# Reading a nanobody interface, mutation by mutation

The target is an ASCH domain-containing protein from Bacillales, possibly a single domain of a longer chain. The binder is a nanobody (VHH) of 118 residues. All structures and binding changes described here are computed predictions, not laboratory measurements.

Target sequence: MEHSMGLYEAPFNSMKARHKTVEVRLNDPKRRKIDIGDTIRFTKLPEDGETLTVEVTALRTYPTFKDMYRDIPAKDMDADNRTIEAMVESTYEIYTQQQEIEWGTLAIEIRLLK

Starting nanobody: QVQLVESGGGLVQAGGSLRLSCAASGSIDRLLMIGWYRQAPGKERELVAAILLDLGRTYYADSVKGRFTISRDNAKNTVYLQMNSLKPEDTAVYYCAALDEETGEYYWGQGTQVTVSS

Modelled complex:
């Protein structure tokens, strides 16, 4: 099954360059439809509309983003130079702690296909 | 397949405010992005502000940061652009635009004129 998701320019370019191999999201209802072996078509946002397609190679769930960042190597998220606290703070600019409590978090390990 | 209808444009003095509305014919939740572009005479269309729905973020062009605010009302399938501290340089036709998740296509409204007099 192919899923459609957006990526901001920096993480998109990092994934295209094969540096970023893990994408991080809430484990919300849309993400819970993803299975290992599915494909994801990422669209670069807000402009350009360039796409790339990946295969899902692993799915890992965590109660919090902090738990995830303690477990997954920062290099796989192209975040080598960042502390876990800085990564968590940045993540809460996008998601609320209430959303985190309600849904939990999902790490999507991927392999670039095109 | 998504129809977008803009409203709220008009003539305003420099320093004034306007609020644009964009009503969508379907659920905004199916979109990867919805936002506002503008095109002044003799210039290229530029992205002004957007809600990146799948990413849970907002985008603002540098020229409007701190003056414009994008927001949404999901119950009405409507996106708003609050434009404050308007300048003559903001004069343009403003277009609502959406990127559909399923088709990957952009859909455009017909545009609404904003004119800021000095």
């Amino acid at each position: 099954m192919e899923h459609s998701m957006g990526l901001y320019e920096a993480p998109f370019n990092s994934m295209k360059a094969r540096h970023k191999t893990v994408e991080v999201r809430l484990n919300d209802p849309k993400r819970r439809k993803i299975d290992i072996g599915d494909t994801i078509r990422f669209t670069k946002l807000p402009e350009d509309g360039e796409t790339l397609t990946v295969e899902v190679t692993a799915l890992r769930t965590y109660p919090t983003f902090k738990d995830m960042y303690r477990d997954i190597p920062a290099k796989d998220m192209d975040a080598d130079n960042r502390t876990i606290e800085a990564m968590v703070e940045s993540t809460y600019e996008i998601y609320t702690q209430q959303q985190e409590i309600e849904w939990g978090t999902l790490a999507i390990e991927i392999r670039l296909l095109k | 397949q998504v129809q977008l209808v803009e409203s709220g444009g008009g003539l305003v003095q420099a320093g004034g405010s306007l609020r644009l509305s964009c009503a969508a014919s379907g659920s905004i939740d199916r979109l990867l992005m919805i936002g506002w572009y503008r095109q002044a005479p003799g210039k290229e269309r530029e992205l002004v502000a957007a809600i990146l729905l799948d990413l849970g973020r907002t985008y603002y062009a540098d020229s409007v940061k701190g003056r414009f605010t994008i927001s949404r009302d999901n119950a009405k399938n409507t996106v708003y652009l609050q434009m404050n501290s308007l300048k003559p340089e903001d004069t343009a036709v403003y277009y609502c635009a959406a990127l559909d998740e399923e088709t990957g296509e952009y859909y455009w409204g017909q545009g609404t004129q904003v004119t800021v007099s000095s």

Residues are numbered sequentially along each chain, without an antibody numbering scheme.

The starting design lies against the target strand running from S4 to L7 and the loops nearby. In the binder's CDR2, L52 and L55 cover target G6, L7, Y8, L45 and P46, while D54 forms salt bridges with target R25, K30 and R31. Binder R57 rests on target I94, and binder L32 in CDR1 on target M5. Binder M33, Y59 and the framework residue L47 gather around target P46. From CDR3, binder E101 reaches target S4 and K30.

Each mutant is made from, and compared with, the best design so far, called the parent.

## 1. L32->A

Binder L32, in CDR1, lies against the strand residue M5 of the target. Shortening it to alanine is predicted to impair binding. The mutant has no reliable docked arrangement, so its contacts cannot be read. A lone methyl group is probably too small to cover the methionine as leucine does. The parent keeps L32.

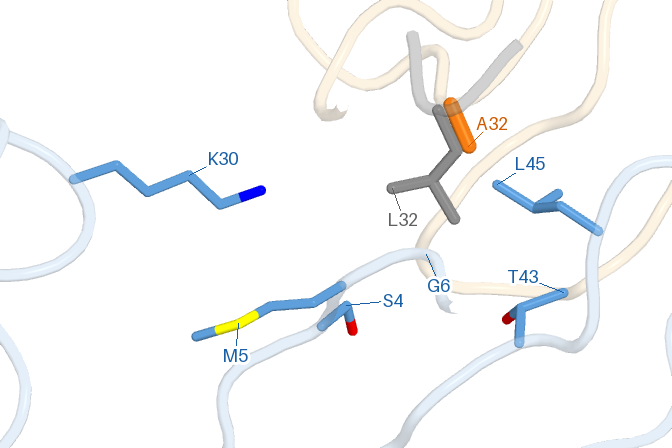
Binder L32->A near target M5, T43 and L45, with the old side chain in gray, the new one in orange and target residues in blue. Each close-up shows one of several predicted models, with close polar atoms joined by dashes; some don't hold up in repeat predictions, and the text doesn't count them.

## 2. E102->K

Binder E102, in CDR3, only grazes target R41. Reversing its charge is predicted to be neutral. The lysine makes a backbone hydrogen bond with R41, an interaction that needs no particular charge, which may explain the indifference. The mutation is not carried forward.

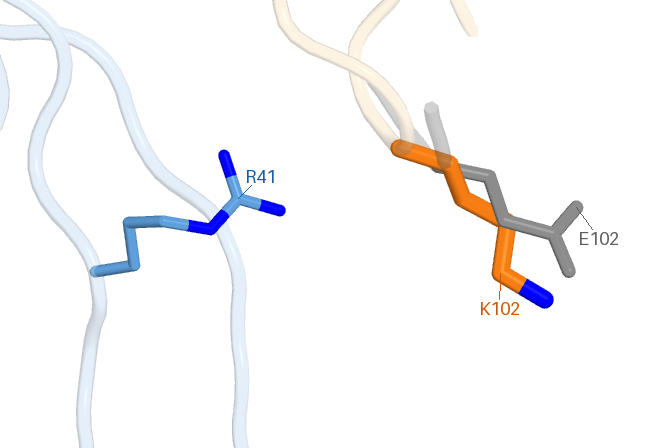
Binder E102->K beside target R41.

## 3. L32->F

Here the CDR1 leucine that touches target M5 becomes an aromatic residue. The mutant ranks about level with the parent. Phenylalanine keeps the M5 contact and spreads over target S4, G6, T43 and L45. There appears to be room for a larger hydrophobic group, but the wider footprint brings no predicted gain, and leucine stays.

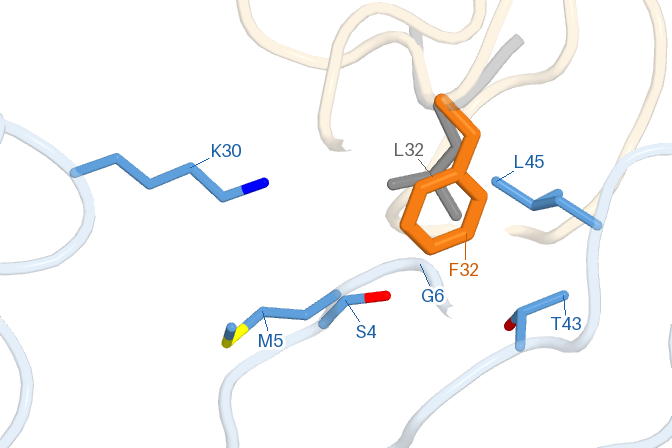
Binder L32->F among target S4, M5, G6, T43 and L45.

## 4. L52->A

Binder L52, in CDR2, nestles against the target loop residues Y8, L45 and P46. Alanine here is expected to reduce affinity. The calculation cannot place this mutant with confidence. Leucine likely fills the space among these largely nonpolar side chains, and truncating it would leave a gap. L52 is retained.

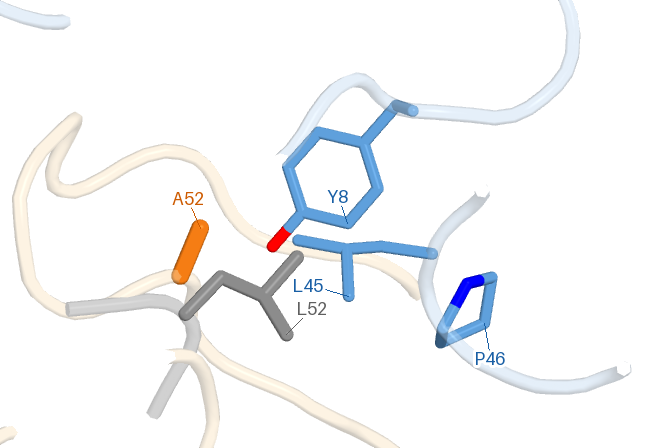
Binder L52->A with target Y8, L45 and P46.

## 5. D54->L

Binder D54, in CDR2, forms salt bridges with target R25, K30 and R31. It also touches target M5 and hydrogen-bonds to the backbone of target G6. The change to leucine is predicted to be deleterious, and no dependable pose emerges. Leucine is similar in shape to aspartate but can neither pair with the positive charges nor accept a hydrogen bond through its side chain, which plausibly accounts for the loss. The aspartate remains.

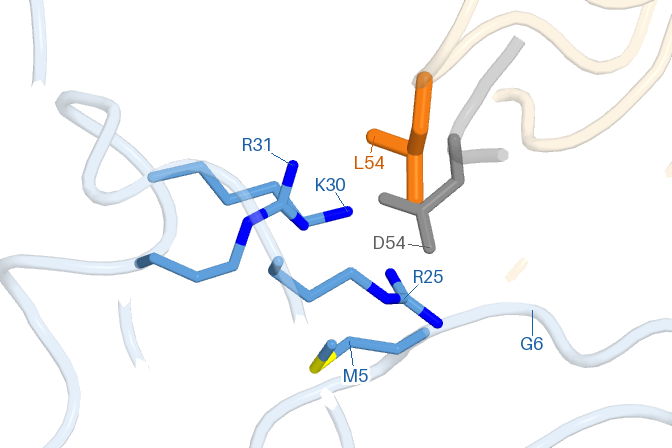
Binder D54->L, laid onto the parent's pose, with target M5, G6, R25, K30 and R31.

## 6. Y59->L

Binder Y59, at the end of CDR2, leans on target P46. The leucine mutant ranks lower, and its placement is uncertain. Aromatic rings stack well against proline, so a smaller aliphatic side chain may be a poor substitute for that flat face. The parent keeps its tyrosine.

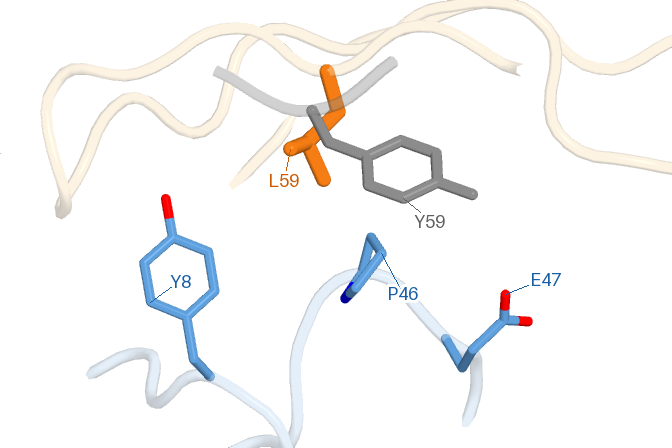
Binder Y59->L near target Y8, P46 and E47.

## 7. L55->T

Binder L55, in CDR2, lies along target G6, L7 and Y8, where the strand passes into a loop. Threonine is disfavored by the calculation, which finds no convincing way to dock the mutant. Being shorter and more polar, threonine probably covers this stretch less well. The mutation is dropped.

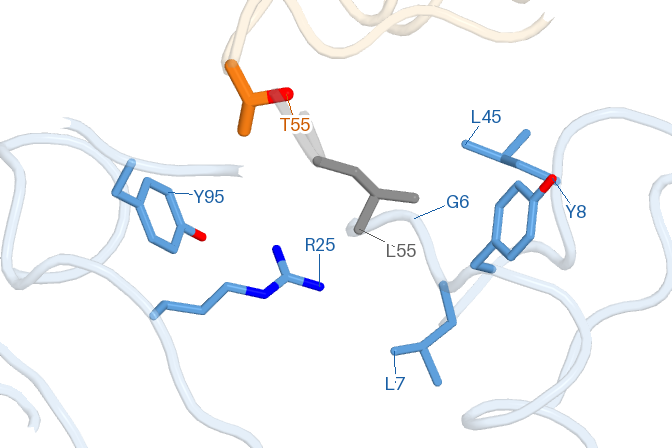
Binder L55->T, superimposed on the parent's pose, near target G6, L7, Y8 and L45.

## 8. L32->I

This mutation exchanges the CDR1 leucine on target M5 for its isomer. It is predicted to impair binding, and the complex is no longer modelled reliably. Since phenylalanine is tolerated, hydrophobicity alone seems insufficient. Isoleucine branches at the beta carbon, close to the backbone, and may fit the site or the loop conformation poorly. L32 stays.

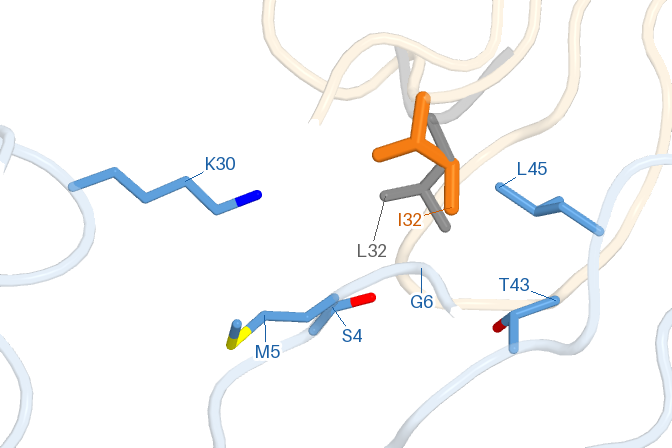
Binder L32->I, laid onto the parent's pose, near target M5, T43 and L45.

## 9. L55->D and E101->I

Binder L55 in CDR2 covers target G6, L7 and Y8. Binder E101 in CDR3 has a backbone hydrogen bond with target S4 and a salt bridge with target K30. The double mutant ranks lower and lacks a trustworthy pose. One mutation puts a charge in place of a nonpolar contact, and the other removes a charge pair. Either or both could be responsible, and neither is kept.

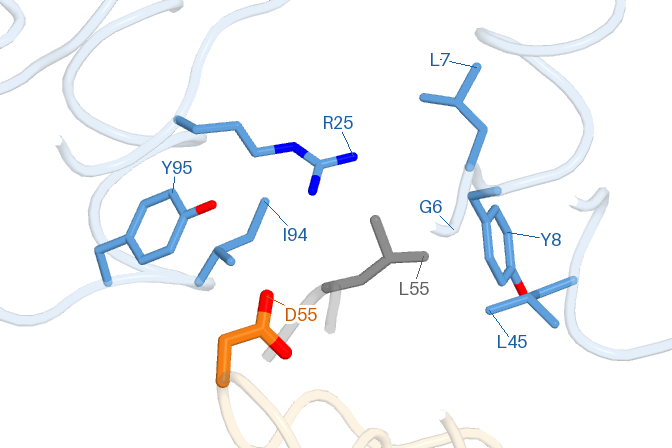
Binder L55->D, superimposed on the parent's pose, near target G6, L7, Y8 and R25.

## 10. G56->N

Binder G56, in CDR2, makes only glancing contact with the helix residue I94 of the target. Asparagine is expected to enhance affinity greatly. It hydrogen-bonds to the backbone of I94 and settles against target Y95. The likely benefit is that a side chain now engages surface that glycine leaves uncovered. This mutant becomes the parent.

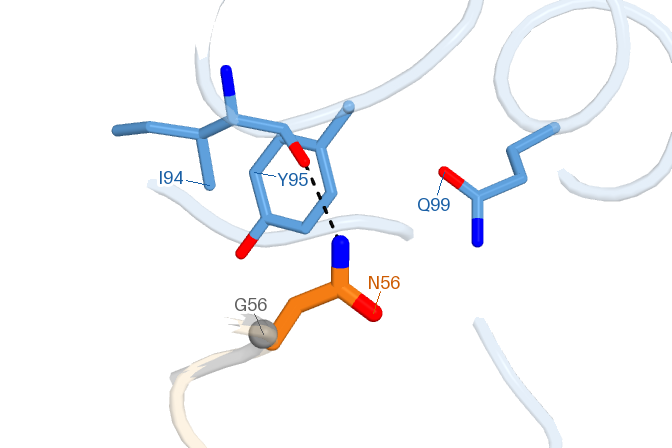
Binder G56->N with target I94, Y95 and Q99.

## 11. L32->R

In the new parent, CDR1 residue L32 still rests on target M5. Arginine is predicted to be strongly deleterious, leaving no well-defined complex. It brings a charged group to a nonpolar contact, and the target's nearby positive residues may repel it as well. Leucine is retained.

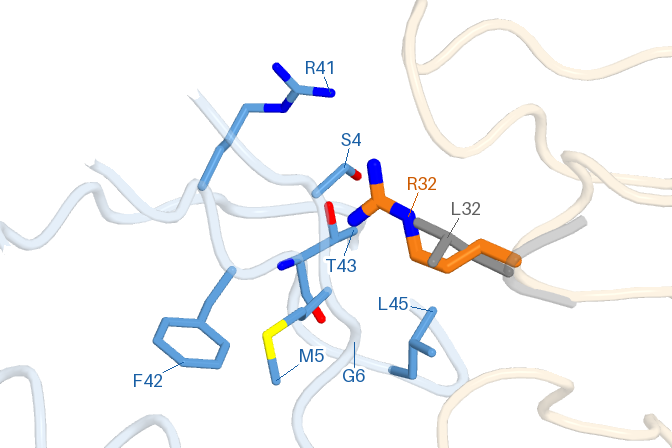
Binder L32->R, laid onto the parent's pose, near target M5, R41, T43 and L45.

## 12. I28->T

Binder I28, in CDR1, has no persistent contact with the target. Threonine leaves the ranking essentially unchanged. It makes no steady contact either, although elsewhere binder D54 loses touch with target M5. A position away from the interface can plausibly accept this change in polarity at little cost. The parent keeps I28.

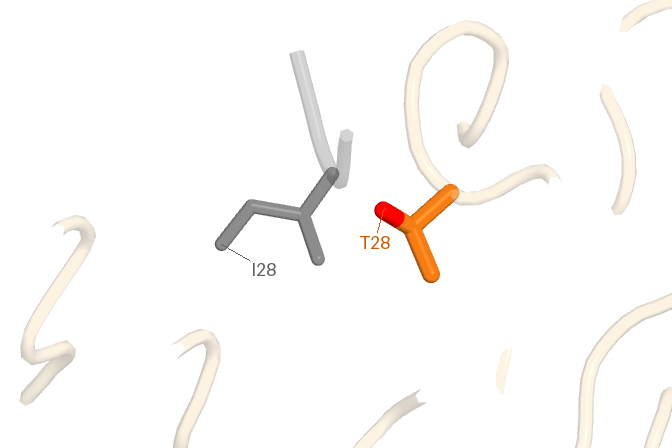
Binder I28->T, with no target residue close enough to be drawn.

## 13. L55->E

In the current parent, CDR2 residue L55 contacts target G6, L7, Y8 and L45. Glutamate is expected to reduce affinity. It does form hydrogen bonds to the backbone of target L7 and Y8 and a salt bridge with target R25, and binder L52 gains contact with target L45. However, leucine's nonpolar contacts are gone, binder D54 loses target M5, and binder N56 loses target Y95.

The new polar bonds probably fail to repay the lost packing and the cost of stripping water from a carboxylate. Together with the threonine mutant, this suggests that position 55 prefers a hydrophobic residue. L55 remains.

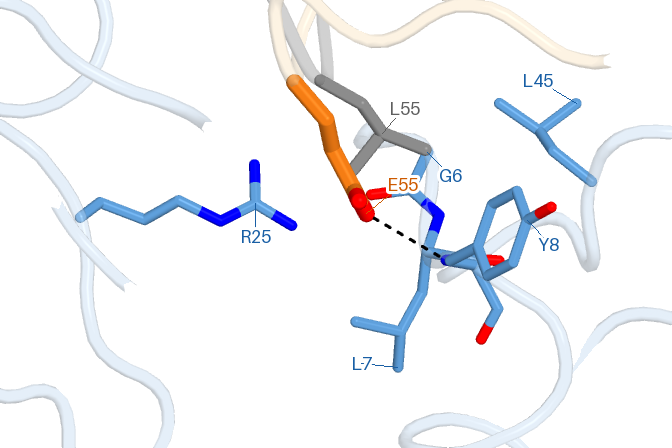
Binder L55->E among target G6, L7, Y8, R25 and L45.

## 14. L32->G

This mutation removes the CDR1 side chain that meets target M5. The mutant ranks far lower, and its position on the target is unresolved. Glycine gives up the hydrophobic contact and may also loosen the loop. The result agrees with the alanine mutant in pointing to a need for bulk, and L32 is kept.

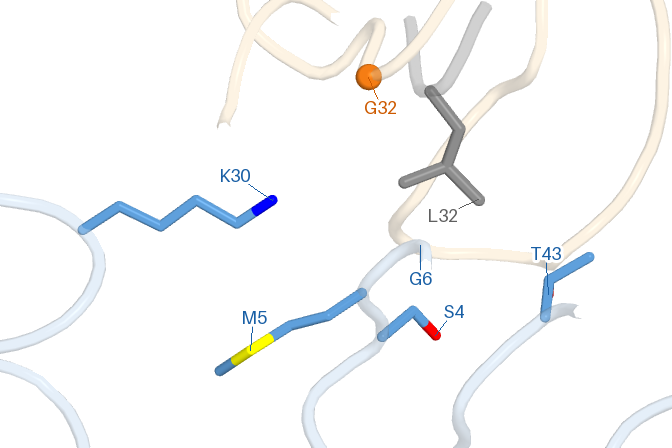
Binder L32->G near target S4, M5, G6 and T43.

## 15. M33->Q and R57->S

Binder M33 in CDR1 touches target P46, and binder R57 in CDR2 lies against target I94. Together, the mutations are predicted to improve binding. Glutamine preserves the P46 contact and adds a hydrogen bond to that residue's backbone, while serine makes a hydrogen bond with target Y8. Either new bond may help, as may removing an arginine near a positively charged site. Neither mutation is tested alone, so the credit cannot be divided. Both pass into the new parent.

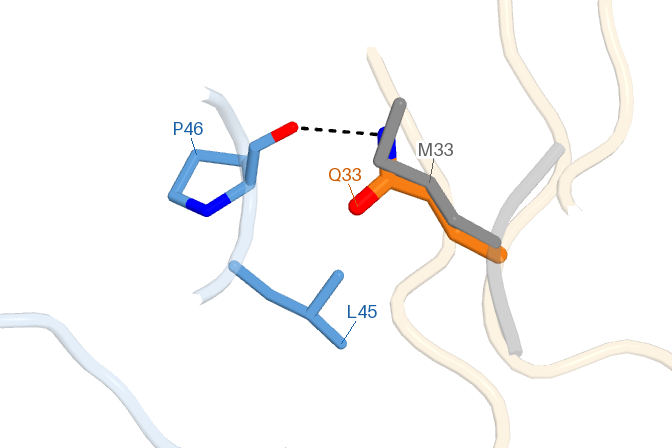
Binder M33->Q beside target L45 and P46.

## 16. G104->L

Binder G104, in CDR3, has no lasting contact with the target. Leucine is predicted to be beneficial. It lies against the strand residue R41 of the target, and binder L32 gains a contact with target T43. Arginine has a hydrocarbon stem beneath its charged tip, so a leucine can plausibly bury surface there and extend the interface. This mutant becomes the parent.

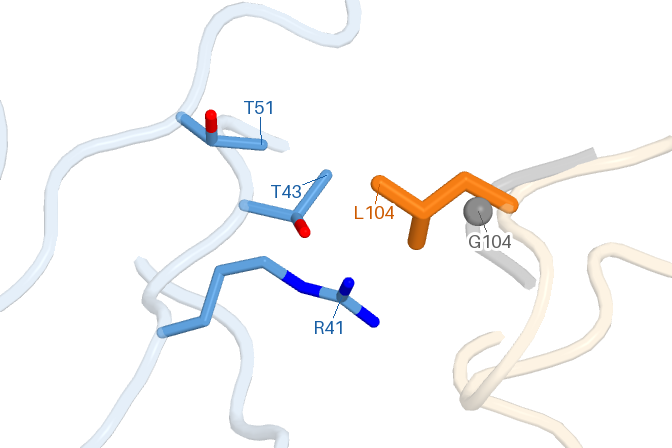
Binder G104->L with target R41, T43 and T51.

## 17. N56->M

Binder N56, in CDR2, hydrogen-bonds to the backbone of target I94 and touches target Y95. Methionine is predicted to be neutral. It gives up the hydrogen bond, keeps Y95 and reaches target L26 and D28. Elsewhere, binder D54 loses a backbone hydrogen bond with target R25, and binder S57 loses its packing against target Y8.

The added contacts may offset these losses. Asparagine's hydrogen bond thus seems replaceable, and the feature both side chains share is contact with Y95. The parent keeps N56.

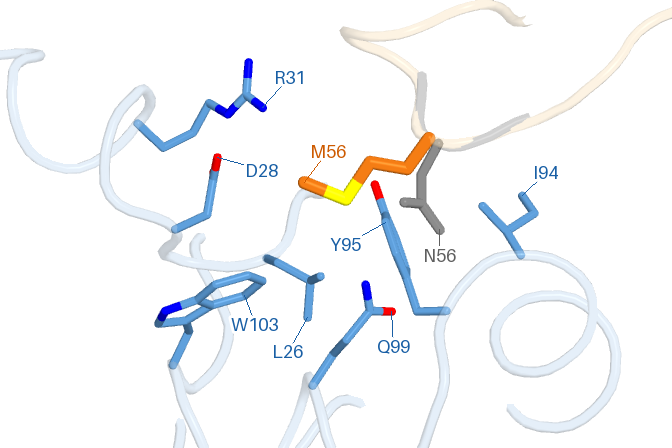
Binder N56->M near target L26, D28, I94 and Y95.

## The best design

The best design is mutant 16, carrying M33->Q, G56->N, R57->S and G104->L. It ranks far higher than the start, and its interface is predicted with confidence.

Final nanobody: QVQLVESGGGLVQAGGSLRLSCAASGSIDRLLQIGWYRQAPGKERELVAAILLDLNSTYYADSVKGRFTISRDNAKNTVYLQMNSLKPEDTAVYYCAALDEETLEYYWGQGTQVTVSS

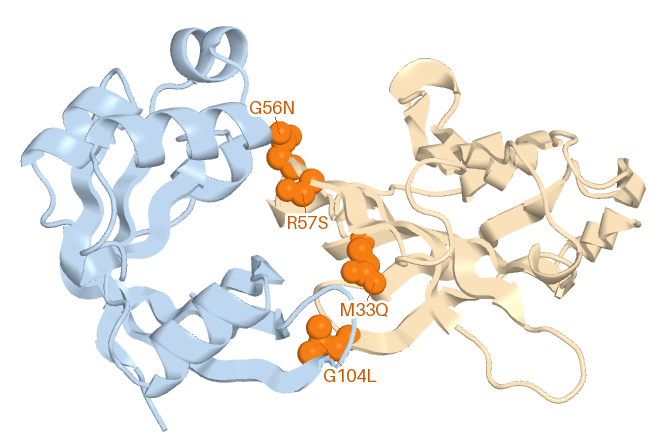
The final complex, with the target in pale blue, the binder in pale orange and the side chains that differ from the start as orange spheres.

## What this target wants from a binder

The predictions favor an interface centered on CDR2. Binder position 54 is best served by aspartate, facing target R25, K30 and R31. Around it, the leucines at binder positions 52 and 55 cover the target's G6 to Y8 stretch, L45 and P46, and binder Y59 adds an aromatic face against P46. Over target M5, binder position 32 needs a sizeable hydrophobic side chain, with leucine and phenylalanine ranking alike.

At the edges, the calculations favor side chains that reach additional surface: asparagine or methionine at binder position 56 against target Y95, and leucine at 104 against target R41. Binder Q33 and S57, beside target P46 and Y8, are supported only as a pair. Binder positions 28 and 102 tolerate the substitutions tried.

The changes to avoid, according to these predictions, are small, beta-branched or positively charged residues at binder position 32, truncation at 52, and leucine in place of D54 or Y59. Polar or acidic residues at 55 are also disfavored, even when they form new hydrogen bonds and a salt bridge.